# Mutating a nanobody against a DUF2442 protein

A helical valine, set among aromatic side chains, marked the centre of the site on this target, a DUF2442 domain-containing protein from Bacteroidota. Nobody measured binding here; all structures and outcomes were computed predictions.

Target sequence: MFPKITTAIPKPDYKLEIEFDNKIWKEFSVLPYLNYPVFQPLKDTSFFNKIIVKYDTVVWGKEEIIDFDPFTLWTESTEISKKSATT

Starting nanobody: EVQLVESGGRLVRTGGSLRLSCAASGLTYGSYMMSWFRQAPGKEREVVADILRSSGYTWHADFVKGRFTISRDNAKNTVYLQMNSLKPEDTAVYYCARLRHPGGEPGLHWGQGTQVTVSS

Co-folded model of the target and the binder:
Amino acid sequence: MFPKITTAIPKPDYKLEIEFDNKIWKEFSVLPYLNYPVFQPLKDTSFFNKIIVKYDTVVWGKEEIIDFDPFTLWTESTEISKKSATT
Amino acid sequence: EVQLVESGGRLVRTGGSLRLSCAASGLTYGSYMMSWFRQAPGKEREVVADILRSSGYTWHADFVKGRFTISRDNAKNTVYLQMNSLKPEDTAVYYCARLRHPGGEPGLHWGQGTQVTVSS
């Protein structure tokens, strides 16, 4: 079992800052995924910024839900130091 | 290690239908985007369709829209390509691929391919 996502903040250059329920923050890069057609809508910064935490992952789009595997978000992100955004 | 095994490729006539399967064995948690590609003789591999395994969101190339449909059965760790209204130009080796990201830049892991031949 791995920690669940509680917060996701979109950042410049197609980065996400992700808080997990163990209070660890990690940074995940979406940029390499934009080479694959199914992810290409995320290239639009307005769309990219409308990220939602749902289904234990990050999702985009009302009718066309683009998402990431939660395990990939935990294992392939890099831990960062960050002040809590929720307190 | 994940192994991808395509099946279902065969000779069919123009206008026919065929369903390809790609079974992923050894898949643990986290395998995510799966795709079908094809390669005709003398041509580069080209993407046919993508699927996000968790959400079911799909993308199809324009040259197959309305004719081919990618789908999944997550309980079987299998993706499918339903091919309808087949044309001779669809003749190719069809490859299943999955996106992998073990500690690095994402890349594709390929199956061995299955031959589809569409006769006049």

Numbering runs sequentially along each chain, without an antibody scheme. The valine, target V38, was surrounded by binder M33 from CDR1 and D50, L52, Y57 and W59 from CDR2, while CDR3 lay across target Y33 and Y36. Each round mutated the baseline, meaning the best binder so far.

## Round 1: Y29F

Judged against the baseline, Y29F conferred diminished predicted binding and was dropped. The CDR1 tyrosine had only grazed target F2 and D69, and phenylalanine held no lasting contact. The hydroxyl may have helped, though such faint contacts explain little.

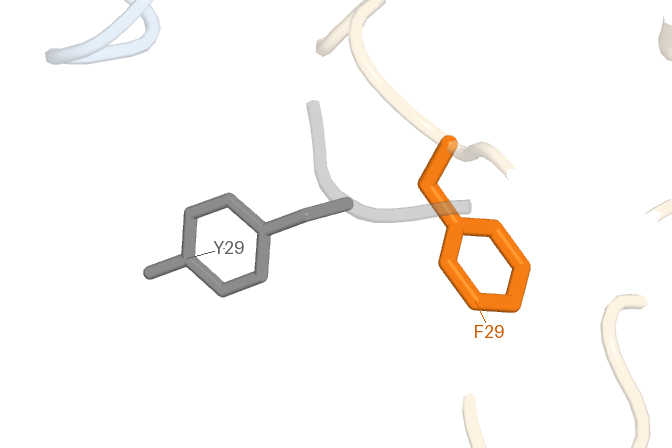
Y29F, with the old binder laid onto the new pose, the old side chain gray and the new orange; target residues, elsewhere blue, are too distant to draw. Here and below, any dashes link polar atoms that lie close in one sampled model; the discussion ignores those that don't recur across predictions.

## Round 2: Y32V+D50I

Y32V+D50I greatly weakened predicted binding and was discarded. Binder Y32 had rested against target F39 and hydrogen-bonded to D67 and the F68 backbone, while binder D50 bonded to the target's V38 backbone. Neither new side chain can hydrogen-bond, a plausible cause, but the variant could not be placed reliably.

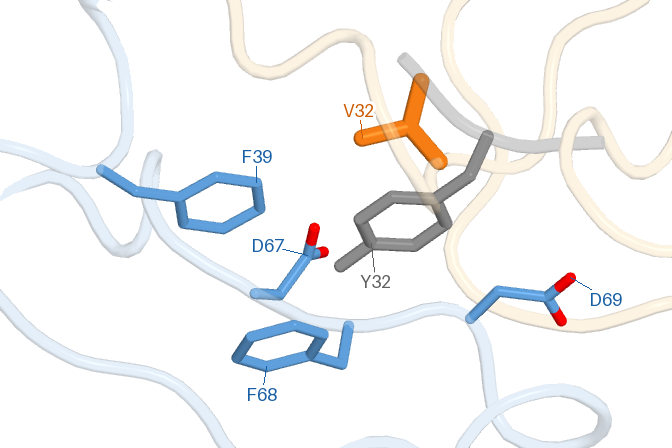
Y32V beside target F39, D67, F68 and D69.

## Round 3: L52F+Y57M

With L52F+Y57M, predicted affinity fell steeply, and the baseline stood. Both original CDR2 residues had pressed against target V38 and I66. The replacements were still hydrophobic, suggesting that shape mattered, though no trustworthy pose emerged to show how.

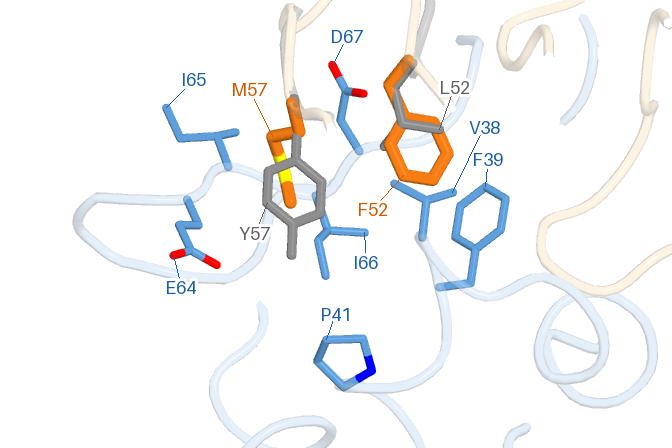
L52F+Y57M laid onto the earlier pose, near target V38, F39, I65 and I66.

## Round 4: S54R

S54R rendered the binder stickier toward the target in the model and was carried forward. The CDR2 serine had hydrogen-bonded to target D67. Arginine made a salt bridge to that carboxylate and also reached target Y55, so both charge and length probably helped.

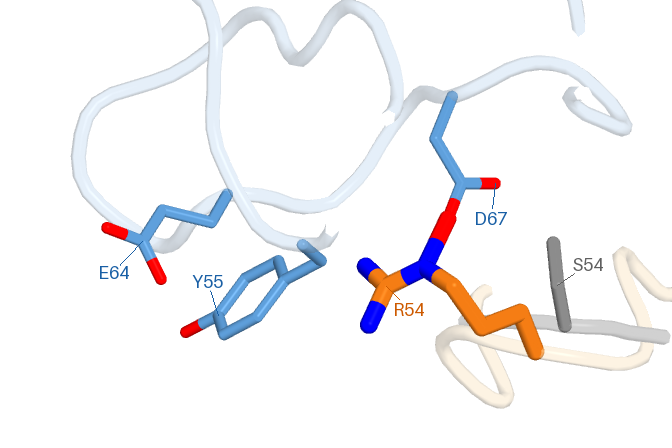
S54R with target Y55, E64 and D67.

## Round 5: P102E+G107Y

The binder with P102E+G107Y was predicted to outbind the baseline and replaced it. In CDR3, E102 merely brushed target E76, and Y107 skimmed target Y36 as glycine had. The benefit may have come from a resettled loop: the binder's G103 and G104 backbones gained hydrogen bonds to target E76, and binder H101 met target F28. Neither mutation was tested alone.

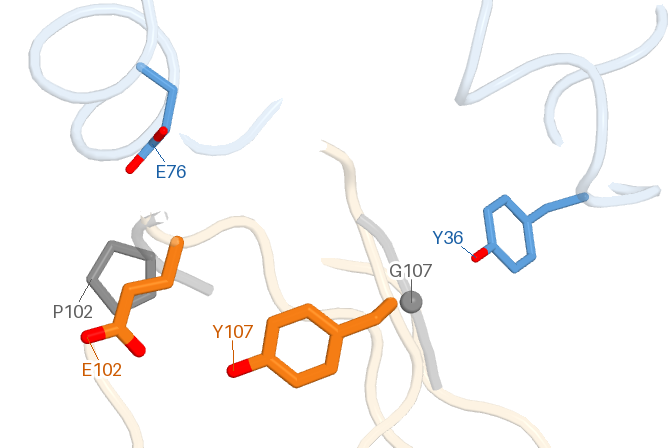
P102E+G107Y with target Y36 and E76.

## Round 6: Y29F+R100V

Against the baseline, Y29F+R100V conferred no appreciable change in predicted binding and was not kept. Binder position 29 lost its faint touch on target D69, position 100 stayed disengaged, and binder P106 came off target Y36. Y29F had hurt earlier, so its cost apparently depended on context.

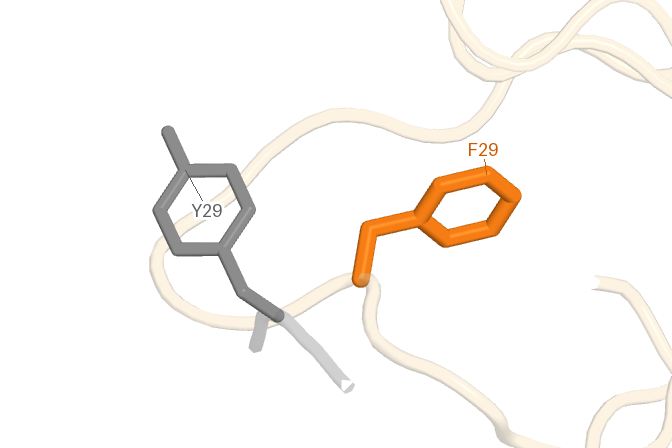
Y29F, with the old binder laid onto the new pose and no target residue near enough to draw.

## Round 7: Y32P+R53V+R100V

Y32P+R53V+R100V improved predicted binding and became the baseline. Binder Y32 had by now lost its starting contacts, and proline lightly touched target Y33 and D69. Binder positions 53 and 100 had no stable partner before or after.

Nearby, binder R54 traded packing against target Y55 and a bond to the E64 backbone for packing against P70 and a bond to the Y55 backbone. Binder S55 gained a hydrogen bond to target D67, while binder G104 lost its bond to target E76. The benefit looked indirect and could not be assigned to one mutation.

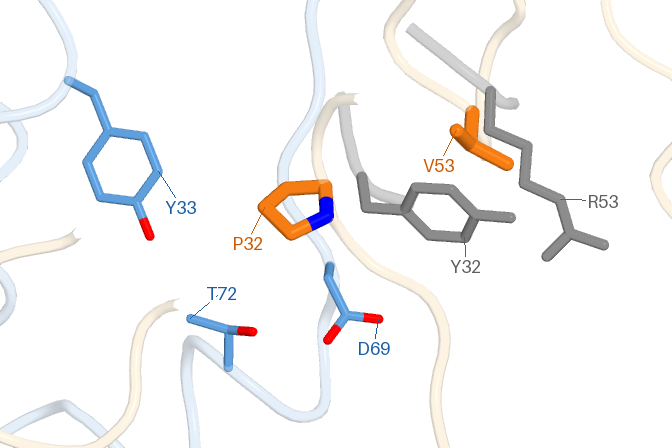
Y32P+R53V with target Y33, D69 and T72.

## Round 8: M33K+E105L+L108I

With M33K+E105L+L108I, computed affinity dropped sharply, and the set was rejected. Binder M33 had nestled against target Y36, V38 and F39, binder L108 had leaned on that same tyrosine, and binder E105 had been free. Burying a lysine in this hydrophobic patch could be costly, but there was no dependable pose to check.

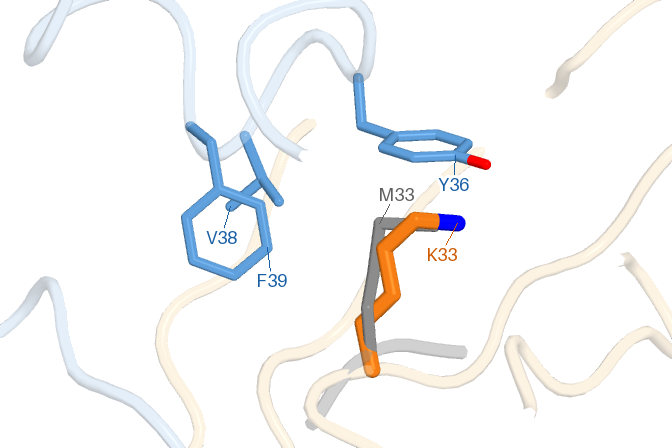
M33K with target Y36, V38 and F39.

## Round 9: M33Y+E102R

M33Y+E102R left the modelled binder far less sticky and was dropped. The tyrosine kept methionine's partners, and the arginine still only grazed target E76. Despite some gains elsewhere, binder R54 lost its hold on target Y55 and P70, and binder S55 its bond to target D67. The bulkier ring may have displaced CDR2, though E102R could have contributed.

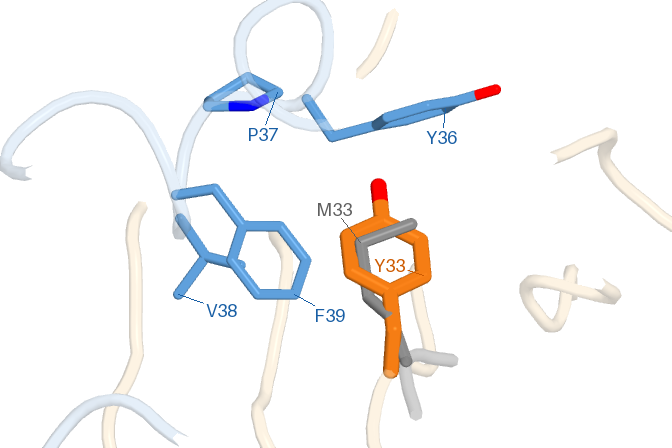
M33Y with target Y36, P37, V38 and F39.

## Round 10: Y29I+L52Y+H101Y

The binder with Y29I+L52Y+H101Y was predicted to fall far short of the baseline, which stayed. Binder Y29 had come to rest on target F71, and binder L52 covered target V38, F39 and I66. Binder H101 had fitted among target F28, Y33, T72 and E76, hydrogen-bonding to the tyrosine. Larger rings may have crowded either of the latter sites, but the pose was too uncertain to tell.

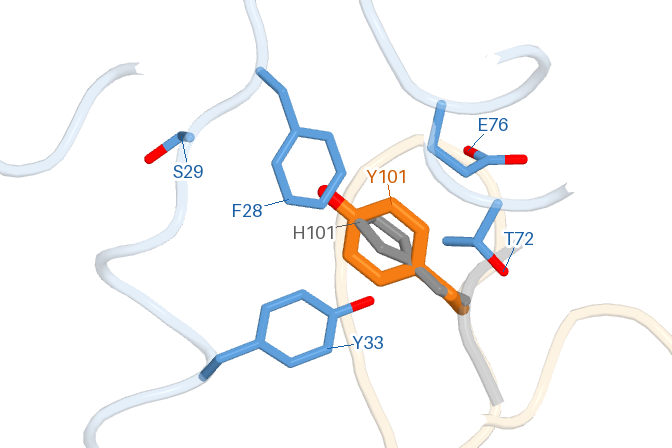
H101Y laid onto the earlier pose, near target F28, Y33, T72 and E76.

## Round 11: G30D+L99F

Relative to the baseline, G30D+L99F conferred much poorer predicted binding and was discarded. The new CDR1 aspartate sat close to target D69, where like charges probably repelled. In CDR3, phenylalanine retained leucine's contacts with target Y33 and Y36, although its bulk could also have mattered. CDR2 lost some contacts too, including that of binder S55 with target I65.

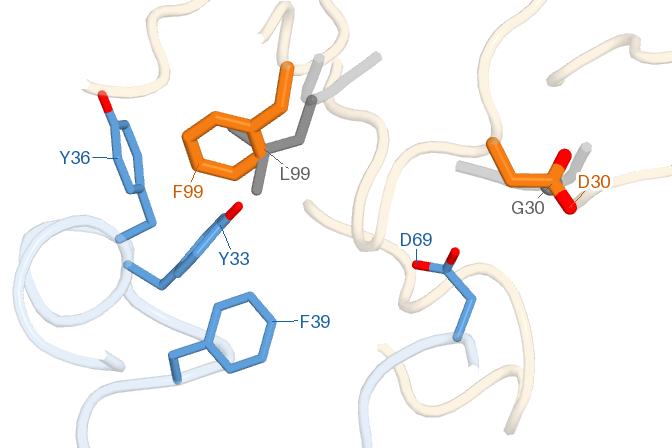
G30D+L99F with target Y33, Y36, F39 and D69.

## Round 12: Y57F

Y57F had essentially no effect on predicted binding, so tyrosine stayed. Either ring at this CDR2 position lay against target V38, E64, I65 and I66, suggesting that the hydroxyl was dispensable.

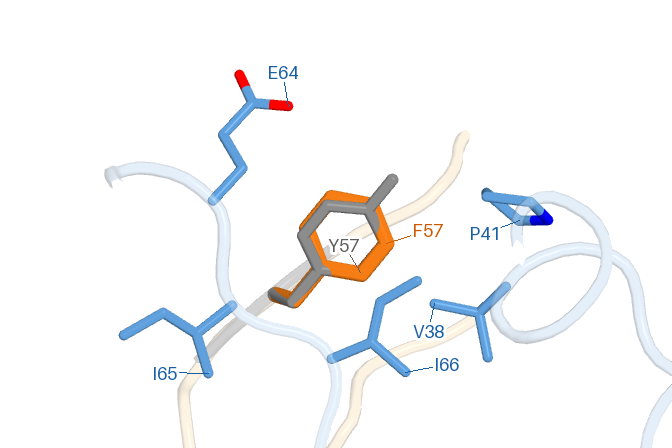
Y57F with target V38, P41, E64, I65 and I66.

## Round 13: R54P+G103A+E105R

With R54P+G103A+E105R, predicted affinity plunged, and none was kept. Proline still touched target D67 and P70 but lacked arginine's charge and its bond to the target's Y55 backbone. In CDR3, position 103 lost its backbone bond to target E76, H101 left target F28, and position 105 remained unengaged. Damage to either loop could account for the result.

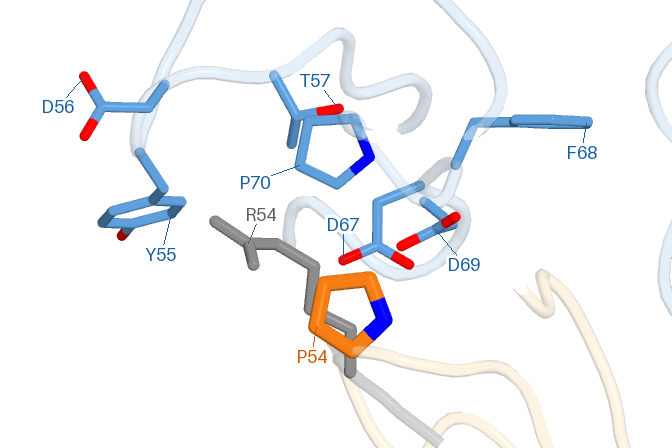
R54P with target Y55, D67, P70 and their neighbours.

## Round 14: S55N

S55N made the binder less sticky in the prediction and was rejected. The CDR2 asparagine kept the bond to the target's I65 backbone and added one to the E64 backbone, but gave up serine's bond to target D67 and its packing against I65. Binder Y57 also slipped off target E64. The new bond apparently did not repay those losses.

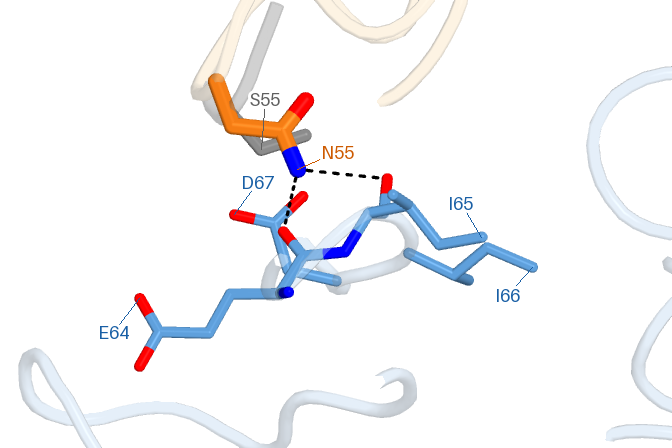
S55N with target E64, I65, I66 and D67.

## Round 15: Y29P+D50F

The binder with Y29P+D50F badly underperformed the baseline in the model and was set aside. Phenylalanine spread over target Y36, P37 and V38 but forfeited aspartate's hydrogen bond, and proline kept little contact with target F71. Although CDR1 made new contacts, binder M33 lost target V38 and F39, and binder L52 lost target I66, as though the ring had wedged the core apart.

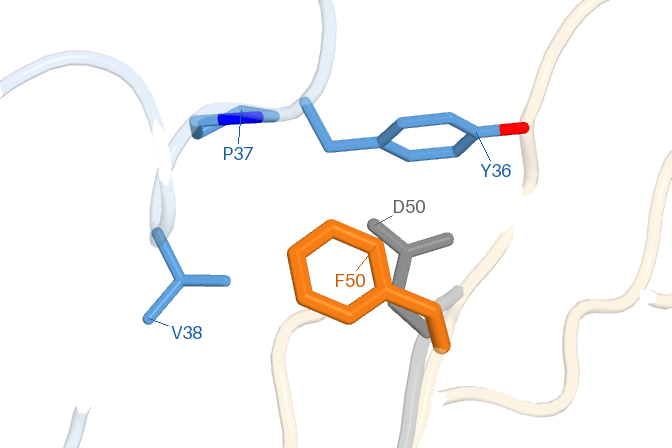
D50F near target Y36, P37 and V38, with the old binder laid onto the new pose.

## Round 16: S55F

Compared with the baseline, S55F conferred about the same predicted binding and was not adopted. Serine's hydrogen bonds disappeared, but the ring lay against target Y55 as well as I65 and D67. Added packing may have offset the lost bonds, so size alone was unlikely to explain asparagine's result.

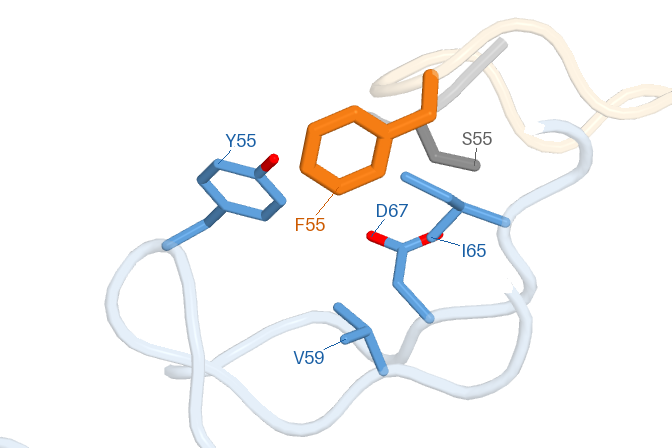
S55F with target Y55, V59, I65 and D67.

## Round 17: G103K+L108M

G103K+L108M weakened predicted binding and was dropped. In CDR3, lysine preserved the backbone bond to target E76, and methionine rested on target Y36 as leucine had. The contacts did not explain the decline.

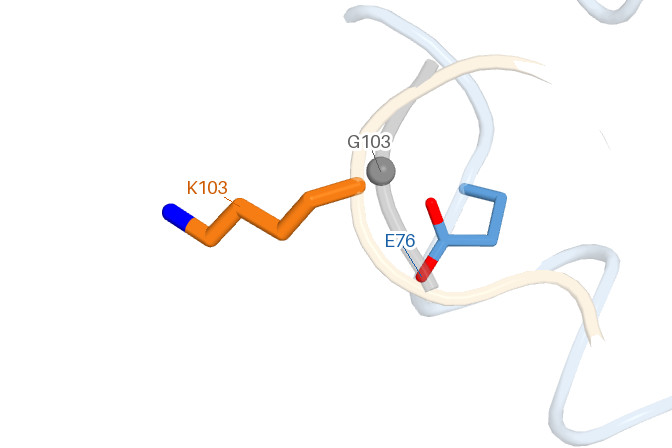
G103K with target E76.

## Round 18: D50R+L52V

With D50R+L52V, modelled affinity fell a long way, leaving the baseline in place. Both original residues had helped enclose target V38. Arginine reversed a charge and added bulk, while valine shortened the reach toward target F39 and I66. Either might have spoiled the fit, but no reliable complex was obtained.

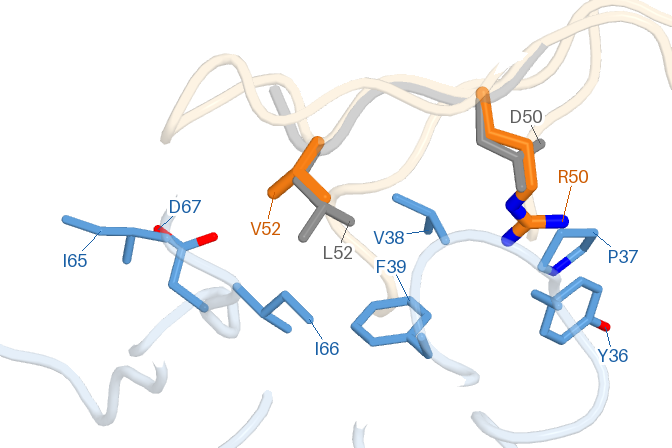
D50R+L52V laid onto the earlier pose, near target V38, F39 and I66.

## Round 19: Y57F+W59L

Y57F+W59L was predicted to render the binder much less sticky and was not kept. Leucine still met target P37 and V38, but binder F57 lost target E64 and I66, and binder D50 and R54 lost their bonds to the target backbone. Since Y57F alone had been neutral, W59L was the likely cause, by itself or in combination. The broad indole may have braced CDR2.

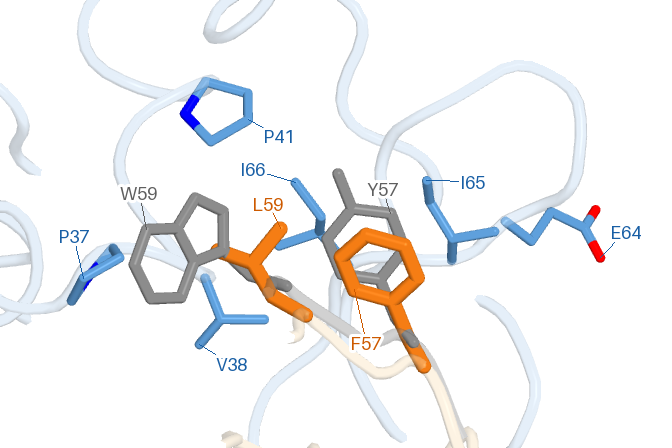
Y57F+W59L with target P37, V38, E64, I65 and I66.

## What this target wants

The best design came from round 7 and carried Y32P+R53V+S54R+R100V+P102E+G107Y. It was predicted to bind far better than the starting nanobody, with a confidently modelled interface.

Final sequence: EVQLVESGGRLVRTGGSLRLSCAASGLTYGSPMMSWFRQAPGKEREVVADILVRSGYTWHADFVKGRFTISRDNAKNTVYLQMNSLKPEDTAVYYCARLVHEGGEPYLHWGQGTQVTVSS

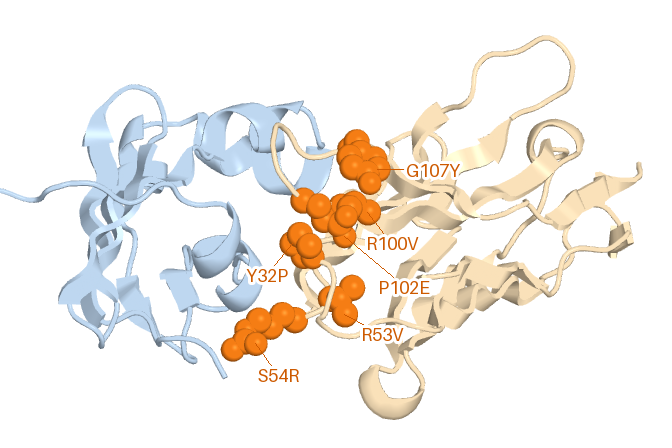
The final complex, with the target pale blue, the binder pale orange and side chains that differ from the start as orange spheres.

The predictions favored a close-fitting collar around target V38: flexible, nonpolar M33, aliphatic L52, an aromatic ring at 57 and the large W59 on the binder, with its D50 bonding to the target backbone. Binder L99, P106 and L108 supplied nonpolar cover for target Y33 and Y36, beside a compact, polar H101 and a G103 whose backbone reached target E76. Near target D67, the favored binder had arginine at 54 and either a hydrogen-bonding serine or a well-packed phenylalanine at 55.

The predictions argued against adding positive charge to the collar or resizing its side chains, placing an acid beside target D69, and using proline at binder 54 or asparagine at 55. Only the last was tested alone, so the other cautions remain inferences from combined mutations.